User: The target is a DUF2498 family protein from the Acinetobacter calcoaceticus/baumannii complex.

Target sequence: MKLVTKKQLLEIANEMAQQQDEYFEGLILDGVEVMGGNFIFTGQGFSDGKGNVNIEKWALVELIIKKIEPVLRANYIIVG

Starting minibinder sequence: MFSLYEEIMEIVKKSGLDPEDFEELEEELENFFNNFEKLYEKAVSIGDKAAIIRFAYFFVSHLEDIVDDYIDDDEIFEVLEEFLEDFLANQ

The predicted pose of the binder on its target:
């Protein structure tokens, strides 16, 4: 288990997300919270900031997080 | 979420925006709420608590961004913070 800041964990998470088949250009994970021993990642890249959401891209983000979160949770602890 | 729209619109009406900005903001908010109802339904259909929590953060963040383009009012942030706390407590 390695100790990381939220910023460090987000850097690692974004690198892992780029390795996934579901990854699309413009996807950025920009937030993380710990709830119930899980990492709740948030991100951008599936909306235009005016309330228009690409539901297909949002679903891809959900698939990516589902694949990477268990691995990150097994290896890292957020400090600070 | 429908009562949140009404709370936001009450603050917007008191803000003193000129009619053109008010109409523009109203239209953006209606579009936003319509689109995010669909996203909420999708998050619920997944049945994953994490997806619903992620929706809530995404919803509040985008709503705040839309309103910030028009209004500098701390009451908006207070309403959104309270909504988020309430929403998460019921999940």
């Amino acid at each position: 288990m390695k100790l990381v800041t939220k910023k460090q964990l987000l850097e690692i998470a974004n690198e892992m997300a780029q390795q996934q088949d579901e990854y699309f250009e413009g996807l950025i994970l920009d937030g993380v919270e710990v709830m119930g021993g899980n990492f709740i990642f948030t991100g951008q890249g599936f909306s235009d900031g005016k309330g228009n959401v690409n539901i297909e891209k949002w679903a891809l983000v959900e698939l990516i997080i589902k694949k990477i979160e268990p691995v990150l949770r097994a290896n890292y602890i957020i400090v600070g | 979420m429908f009562s949140l729209y009404e709370e936001i619109m009450e603050i917007v009406k008191k803000s003193g925006l000129d009619p053109e900005d008010f109409e523009e903001l109203e239209e953006e908010l209606e579009n936003f709420f319509n689109n995010f109802e669909k996203l909420y339904e999708k998050a619920v259909s997944i049945g994953d608590k994490a997806a619903i929590i992620r929706f809530a953060y995404f919803f509040v963040s985008h709503l705040e961004d839309i309103v910030d383009d028009y209004i500098d009012d701390d009451e908006i942030f207070e309403v959104l913070e309270e909504f988020l706390e309430d929403f998460l407590a019921n999940q």

Reply: All the structures and outcomes discussed here are model predictions, and none comes from an experiment.

User: The first trial is Ala43→Gly, in the binder's second helix, where the alanine rests against the target's Trp58. Does the variant hold on to the target more tightly?

Reply: Seemingly not; its predicted grip loosens, and no reliable bound structure emerges. Glycine removes the methyl group that meets the tryptophan ring and also makes a helix more flexible. Either could explain the loss.

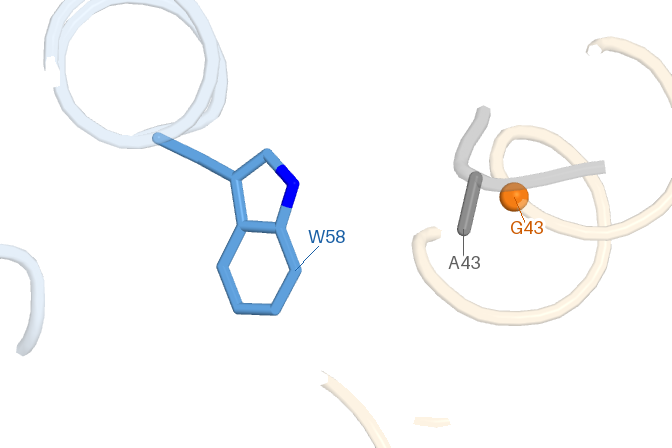
Ala43→Gly beside the target's Trp58, with the old side chain in gray, the new one in orange and target residues in blue. These views use one predicted model apiece and draw its polar contacts as dashes; the text goes by what most predictions agree on, which may be fewer bonds.

User: One turn earlier, the binder's Leu39 lies against the target's Val53 and Trp58. What is the verdict on Leu39→Phe: tighter, looser or the same binding?

Reply: Looser, by prediction, with no dependable placement on the target. Both residues are hydrophobic, so shape is the likely problem: a broad, rigid ring may not fit where leucine does.

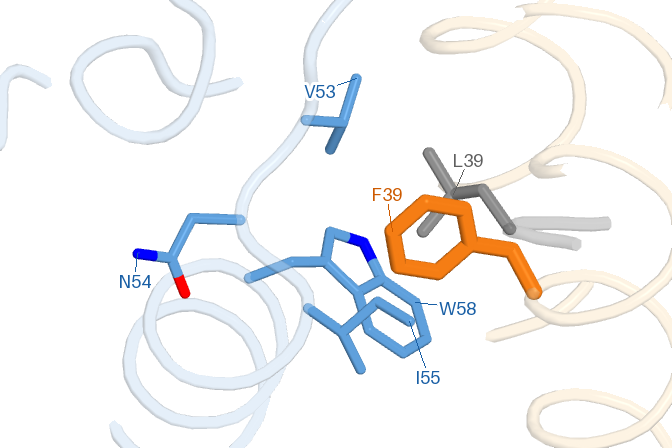
Leu39→Phe with the target's Val53, Asn54, Ile55 and Trp58.

User: Glu28, also in the second helix, forms a salt bridge with the target's Lys50. Is the Glu28→Asp variant a poorer binder than the parent, the best design so far?

Reply: No, it is predicted to be about equivalent. The shorter aspartate keeps the charge but makes no lasting contact with the target, which suggests that the salt bridge contributes little. The parent stays.

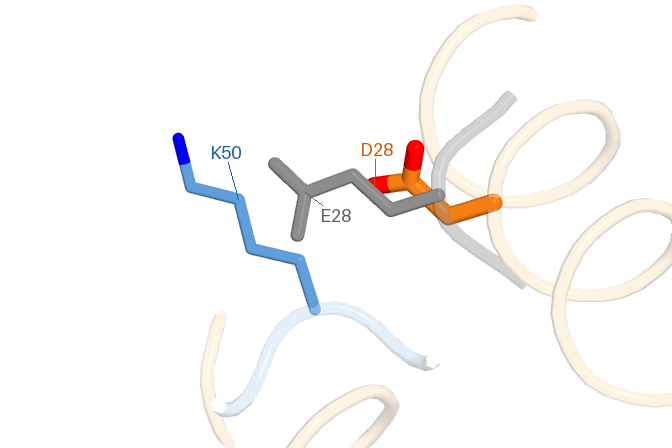
Glu28→Asp near the target's Lys50.

User: The binder's Lys42 leans on the target's Trp58. Is Lys42→Arg affinity-enhancing, affinity-reducing or affinity-neutral?

Reply: Affinity-neutral in the prediction. Arginine keeps the contact with Trp58 and also reaches the target's Ile55, while the binder's His62 stops nestling against the target's Ser47. Either long, positive side chain seems able to cover this edge of the ring.

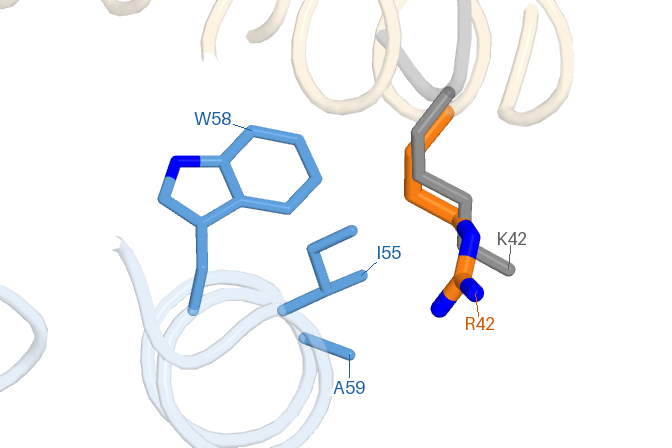
Lys42→Arg with the target's Ile55, Trp58 and Ala59.

User: Arg54, in the binder's third helix, hydrogen-bonds to the backbone of the target's Phe41 and forms a salt bridge with its Glu62. It also lies against Phe41, Thr42 and Ile65 there. Does Arg54→Val make the association less stable?

Reply: Yes, the modelled association is less stable, and the binder finds no convincing position. Valine is short and nonpolar, so it presumably loses the reach, the charge pairing and the hydrogen bond together.

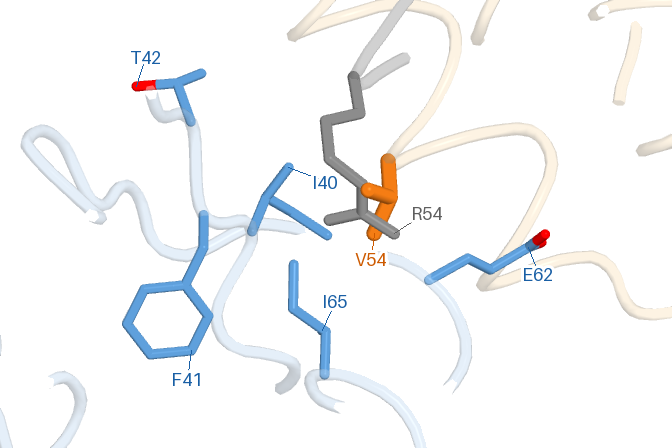
Arg54→Val with the target's Ile40, Phe41, Thr42, Glu62 and Ile65.

User: The binder's Tyr57 sits on the target's strand residues Met35 and Thr42. Would Tyr57→Phe help or hurt the interaction?

Reply: Neither, really, according to the prediction. Phenylalanine keeps those contacts and also touches the target's Ile40. The ring appears to do the work here, with the hydroxyl dispensable.

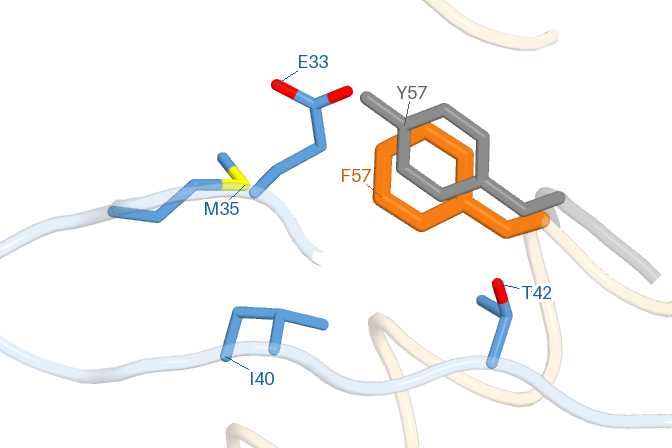
Tyr57→Phe with the target's Glu33, Met35, Ile40 and Thr42.

User: Next door, the binder's Phe58 meets Phe46, Ser47 and Val53 in a target loop. Does the Phe58→Pro variant grip more tightly?

Reply: Seemingly not; the computed grip weakens, and the binding arrangement becomes uncertain. Proline removes a large aromatic surface and cannot donate the backbone hydrogen bond a helix needs, so both the contact and the helix probably suffer.

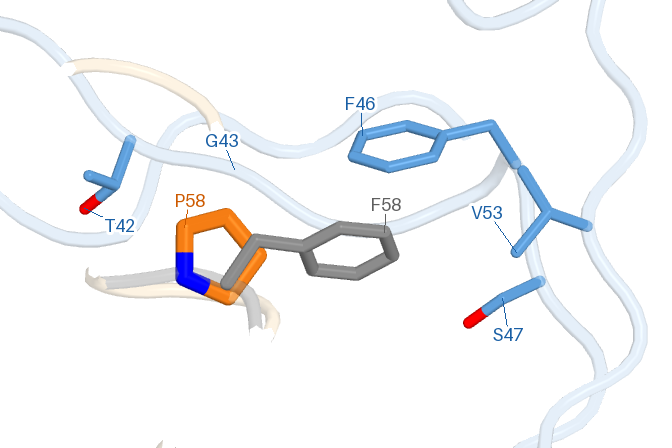
Phe58→Pro, laid onto the parent's pose, with the target's Thr42, Gly43, Phe46, Ser47 and Val53.

User: Ala50, in the binder's third helix, only grazes the target's Ile40. Is binding tighter, looser or the same with Ala50→Met?

Reply: About the same, as modelled. Methionine reaches the target's Asn38, and the binder's Tyr57 picks up the target's Ile40. However, the binder's Arg54 and His62 lose their hydrogen bonds to the target's Phe41 backbone and Ser47, respectively. The gains and losses may cancel.

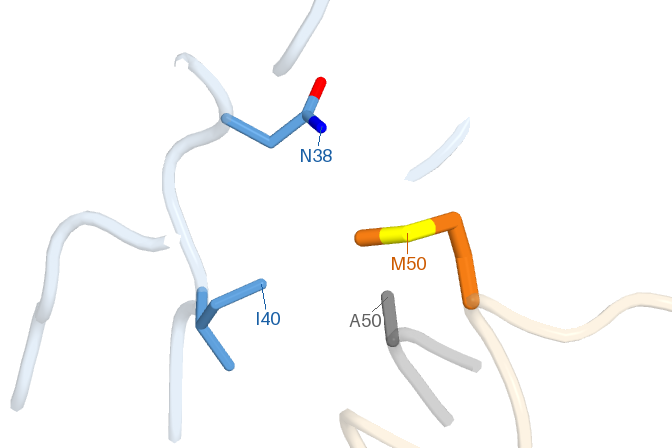
Ala50→Met with the target's Asn38 and Ile40.

User: In the second helix, the binder's Asn31 hydrogen-bonds to the target's Asn52. Is the Asn31→Thr variant a poorer binder than the parent?

Reply: No, its expected binding is comparable. Threonine just brushes the target's Gly51 and Asn52, so the hydrogen bond looks optional, at least when another small, neutral residue takes over.

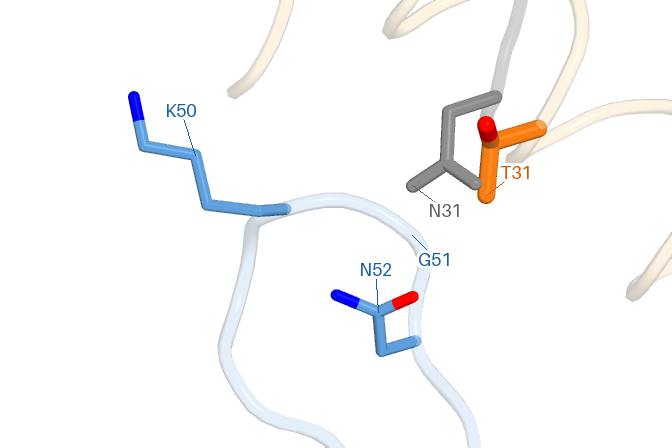
Asn31→Thr with the target's Lys50, Gly51 and Asn52.

User: Back to the binder's Arg54, which spans the target's Phe41, Thr42, Glu62 and Ile65. How would you categorise the effect of Arg54→Asn on affinity?

Reply: It is predicted to be affinity-reducing, with no trustworthy complex. Asparagine can form hydrogen bonds, but it is short and uncharged. Polarity alone apparently cannot replace a side chain that extends to both the target's strand and its helix.

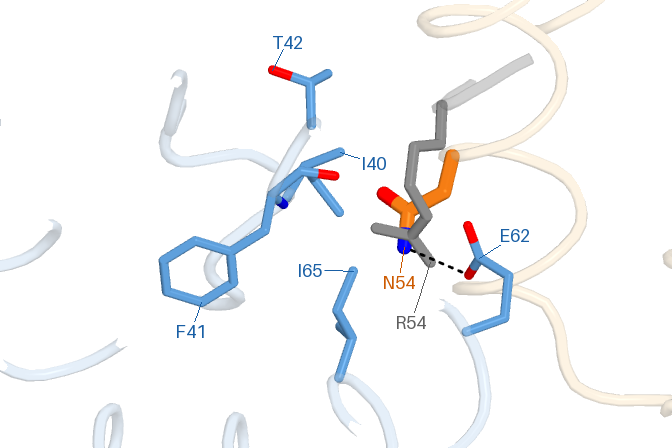
Arg54→Asn with the target's Ile40, Phe41, Thr42, Glu62 and Ile65.

User: Farther along the third helix, the binder's Ile66 touches the target's Lys50. Does Ile66→Asn destabilise the association?

Reply: No, computed stability is about the same. Asparagine only skims the target's Gly49 and Lys50. The binder's Arg54 also loses its hydrogen bond to the target's Phe41 backbone, and the binder's His62 fits less closely against the target's Ser47. The isoleucine's hydrophobic contact is probably peripheral.

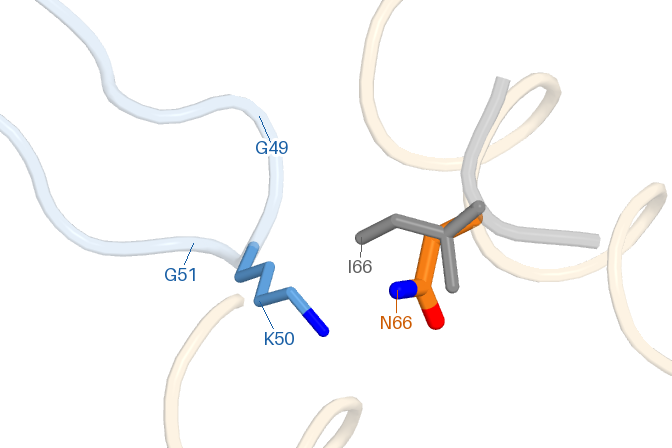
Ile66→Asn with the target's Gly49, Lys50 and Gly51.

User: Would Asn31→Glu help or hurt, replacing the binder residue that hydrogen-bonds to the target's Asn52?

Reply: It is predicted to hurt, leaving the binder without a well-defined position. Since threonine is tolerated, losing the hydrogen bond is unlikely to be the whole reason. Glutamate's extra length or negative charge may suit this spot beside the target loop poorly.

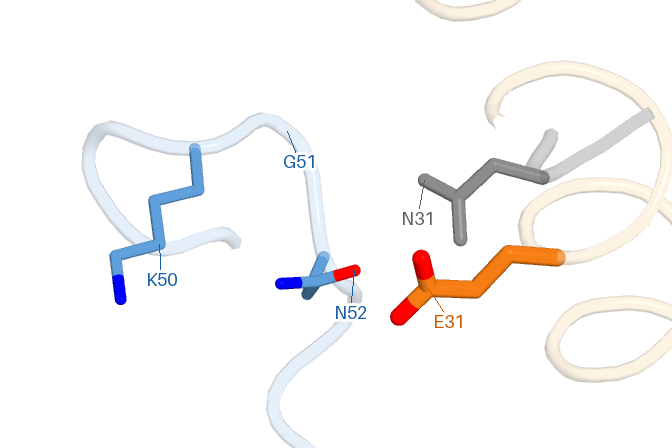
Asn31→Glu with the target's Lys50, Gly51 and Asn52.

User: Arg54→Tyr puts a ring where the binder's arginine contacts the target's Phe41, Thr42 and Ile65 and pairs with its Glu62. Does this variant hold on more tightly?

Reply: Seemingly not; the modelled hold is looser, and no credible bound arrangement appears. Tyrosine offers bulk and a hydrogen-bond donor, yet it fares poorly, as valine and asparagine do. All lack arginine's combination of flexible length and positive charge, which is likely what this site favors.

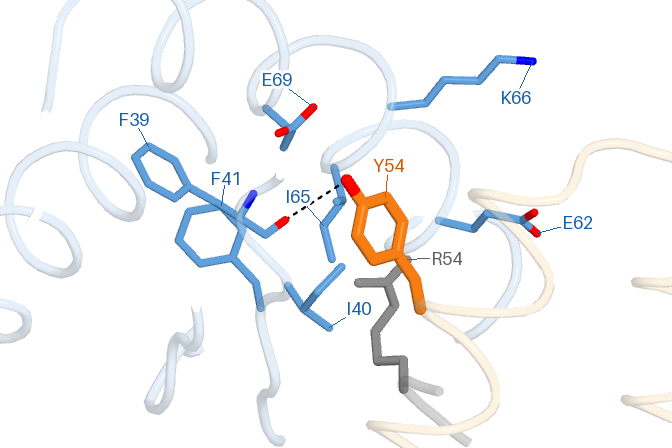
Arg54→Tyr with nearby target residues, including Phe41, Glu62 and Ile65.

User: What is the verdict on Ala50→Lys, at the binder position that lightly touches the target's Ile40?

Reply: Looser binding is predicted, and the binder cannot be placed with confidence. Methionine is tolerated here, so length alone is a poor explanation. The charge may be unwelcome beside the target's hydrophobic Ile40, or one turn from the binder's own positive Arg54.

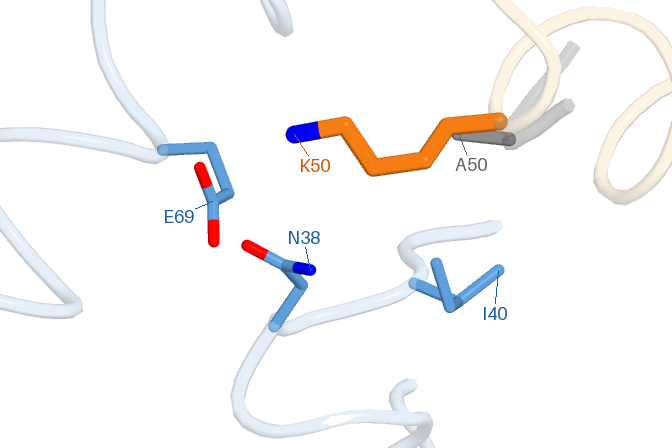
Ala50→Lys with the target's Asn38, Ile40 and Glu69.

User: Glu28→Gln changes the binder residue that forms a salt bridge with the target's Lys50. Is this variant a poorer binder than the parent?

Reply: No, it is predicted to be a better binder, and it becomes the parent. Glutamine lies against Lys50 without a salt bridge. The binder's Asn31, Asn35 and Tyr57 gain contacts with the target's Gly51, Val53 and Glu33, respectively, while the binder's Arg54 and His62 lose their hydrogen bonds to the target's Phe41 backbone and Ser47.

Taken with the aspartate result, this suggests that a neutral side chain long enough to reach the lysine suits the position better than an acid. Dropping a charge may also ease repulsion within this very acidic binder.

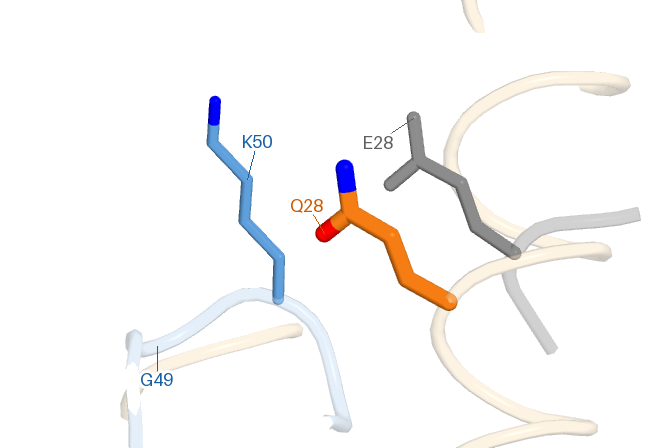
Glu28→Gln with the target's Gly49 and Lys50.

User: In this parent, Leu88 in the binder's fourth helix touches the target's Met35. Is Leu88→Trp affinity-enhancing, affinity-reducing or affinity-neutral?

Reply: Affinity-reducing, the prediction indicates, with no settled binding mode. The much larger indole may crowd the target's Met35 or disturb the way the binder's own helices fit together.

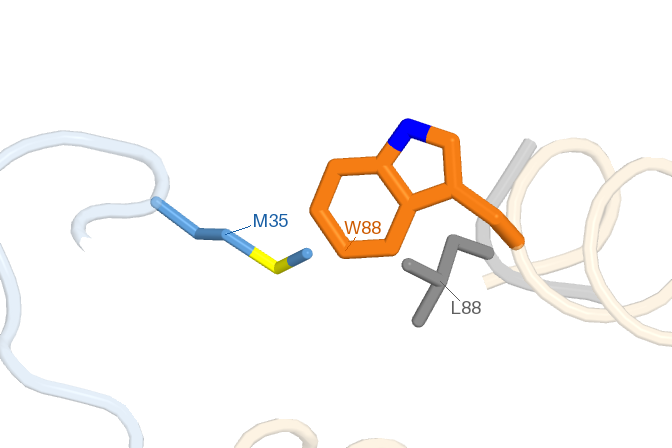
Leu88→Trp beside the target's Met35.

User: The binder's Phe58 now sits among the target's Phe41, Thr42, Phe46 and Trp58. Does Phe58→Val make the association less stable?

Reply: Yes, it is expected to be less stable. Of those contacts, valine keeps only Phe46. The binder's Lys38 gains the target's Ile55, but the binder's Tyr57 and Leu88 part from the target's Ile40 and Met35, respectively. Valine is probably too small to fill the space, which, like the proline result, points to a need for a large ring.

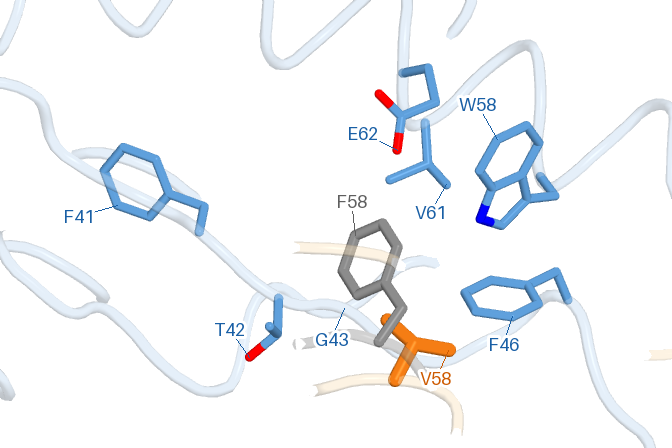
Phe58→Val with surrounding target residues, including Phe41, Thr42, Phe46 and Trp58.

User: Glu64, in the binder's third helix, has no persistent contact with the target. Would Glu64→Lys help or hurt?

Reply: It helps in the prediction, so the parent becomes Glu28→Gln/Glu64→Lys. The lysine makes no stable target contact either. The binder's His62 gains a hydrogen bond to the backbone of the target's Gly43, and the binder's Phe32 loses touch with the target's Gly51. These contacts do not clearly explain the gain, which could come indirectly from a better charge balance on the binder's surface.

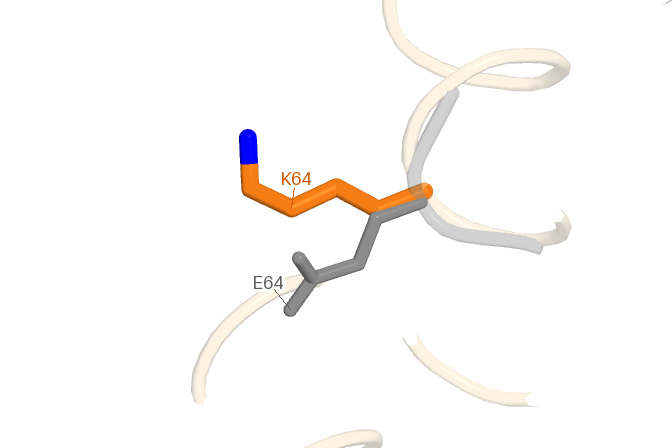
Glu64→Lys on the binder, with no target residue close enough to be drawn.

User: In that parent, the binder's Phe58 rests against the target's Thr42, Phe46 and Trp58. Does the Phe58→Tyr variant hold on more tightly?

Reply: Seemingly yes; the predicted grip is far tighter, and the substitution is kept. Tyrosine preserves those contacts, settles against the target's Gly43 and hydrogen-bonds to its backbone, while the binder's His62 gives up its own bond there.

The binder's Arg54 regains its hydrogen bond to the target's Phe41 backbone, and the binder's Phe32 and Ile46 meet the target's Gly51 and Trp58, respectively. The binder's Leu39 moves off the target's Val53 and Ile55. The likely advantage is that the ring fills the space valine and proline cannot, while the added hydroxyl fixes it to a backbone group.

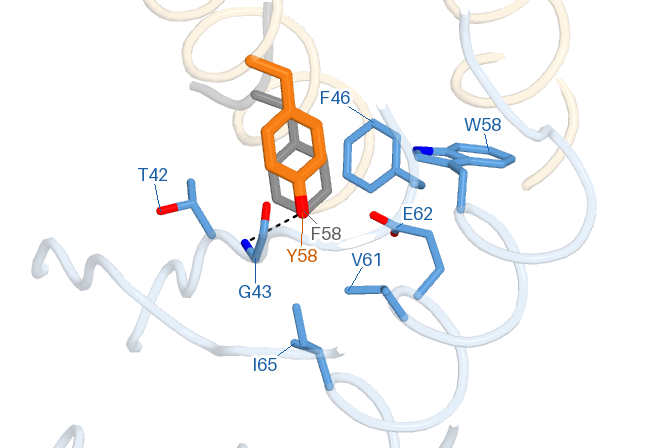
Phe58→Tyr with surrounding target residues, including Thr42, Gly43, Phe46 and Trp58.

User: Which design is best overall?

Reply: The one carrying Glu28→Gln/Phe58→Tyr/Glu64→Lys. It is predicted to bind far better than the starting design, and its interface is modelled with confidence.

Final sequence: MFSLYEEIMEIVKKSGLDPEDFEELEEQLENFFNNFEKLYEKAVSIGDKAAIIRFAYYFVSHLKDIVDDYIDDDEIFEVLEEFLEDFLANQ

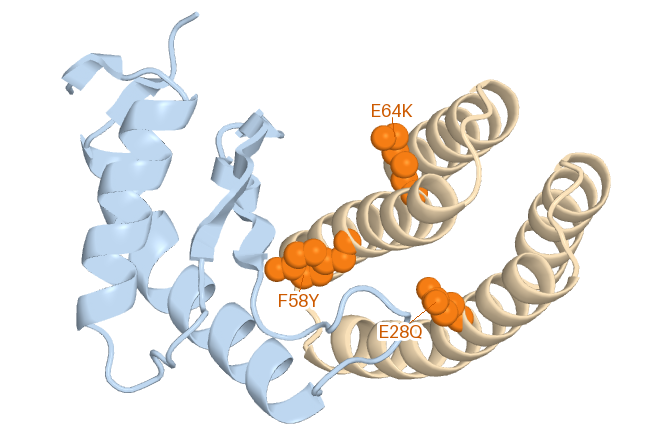
The whole final complex, with the target in pale blue, the binder in pale orange and the side chains that differ from the start as orange spheres.

User: What does this target want from a binder?

Reply: The predictions favor a core built on the binder's third helix. Position 58 does best with tyrosine, whose ring sits among the target's Thr42, Phe46 and Trp58 while its hydroxyl can reach the Gly43 backbone. Position 54 calls for arginine, linking the target's Phe41 backbone and Glu62. At 57, either tyrosine or phenylalanine covers the target's strands, alongside the binder's Ile53.

On the second helix, the binder's Leu39, Lys42, Ala43 and Ile46 surround the target's Trp58. Leucine at 39 and alanine at 43 are worth keeping, while 42 also accepts arginine. The binder's Phe32, Asn35 and Phe36 meet the target loop at Gly51 and Val53, though no trial tests them.

The edges are more forgiving: 31 accepts threonine, 50 methionine and 66 asparagine. Glutamine is favored over an acid at 28, and lysine over glutamate at 64, away from the interface. The predictions argue against bulky rings at binder positions 39 and 88, glycine at 43, glutamate at 31, lysine at 50, valine, asparagine or tyrosine at 54, and valine or proline at 58.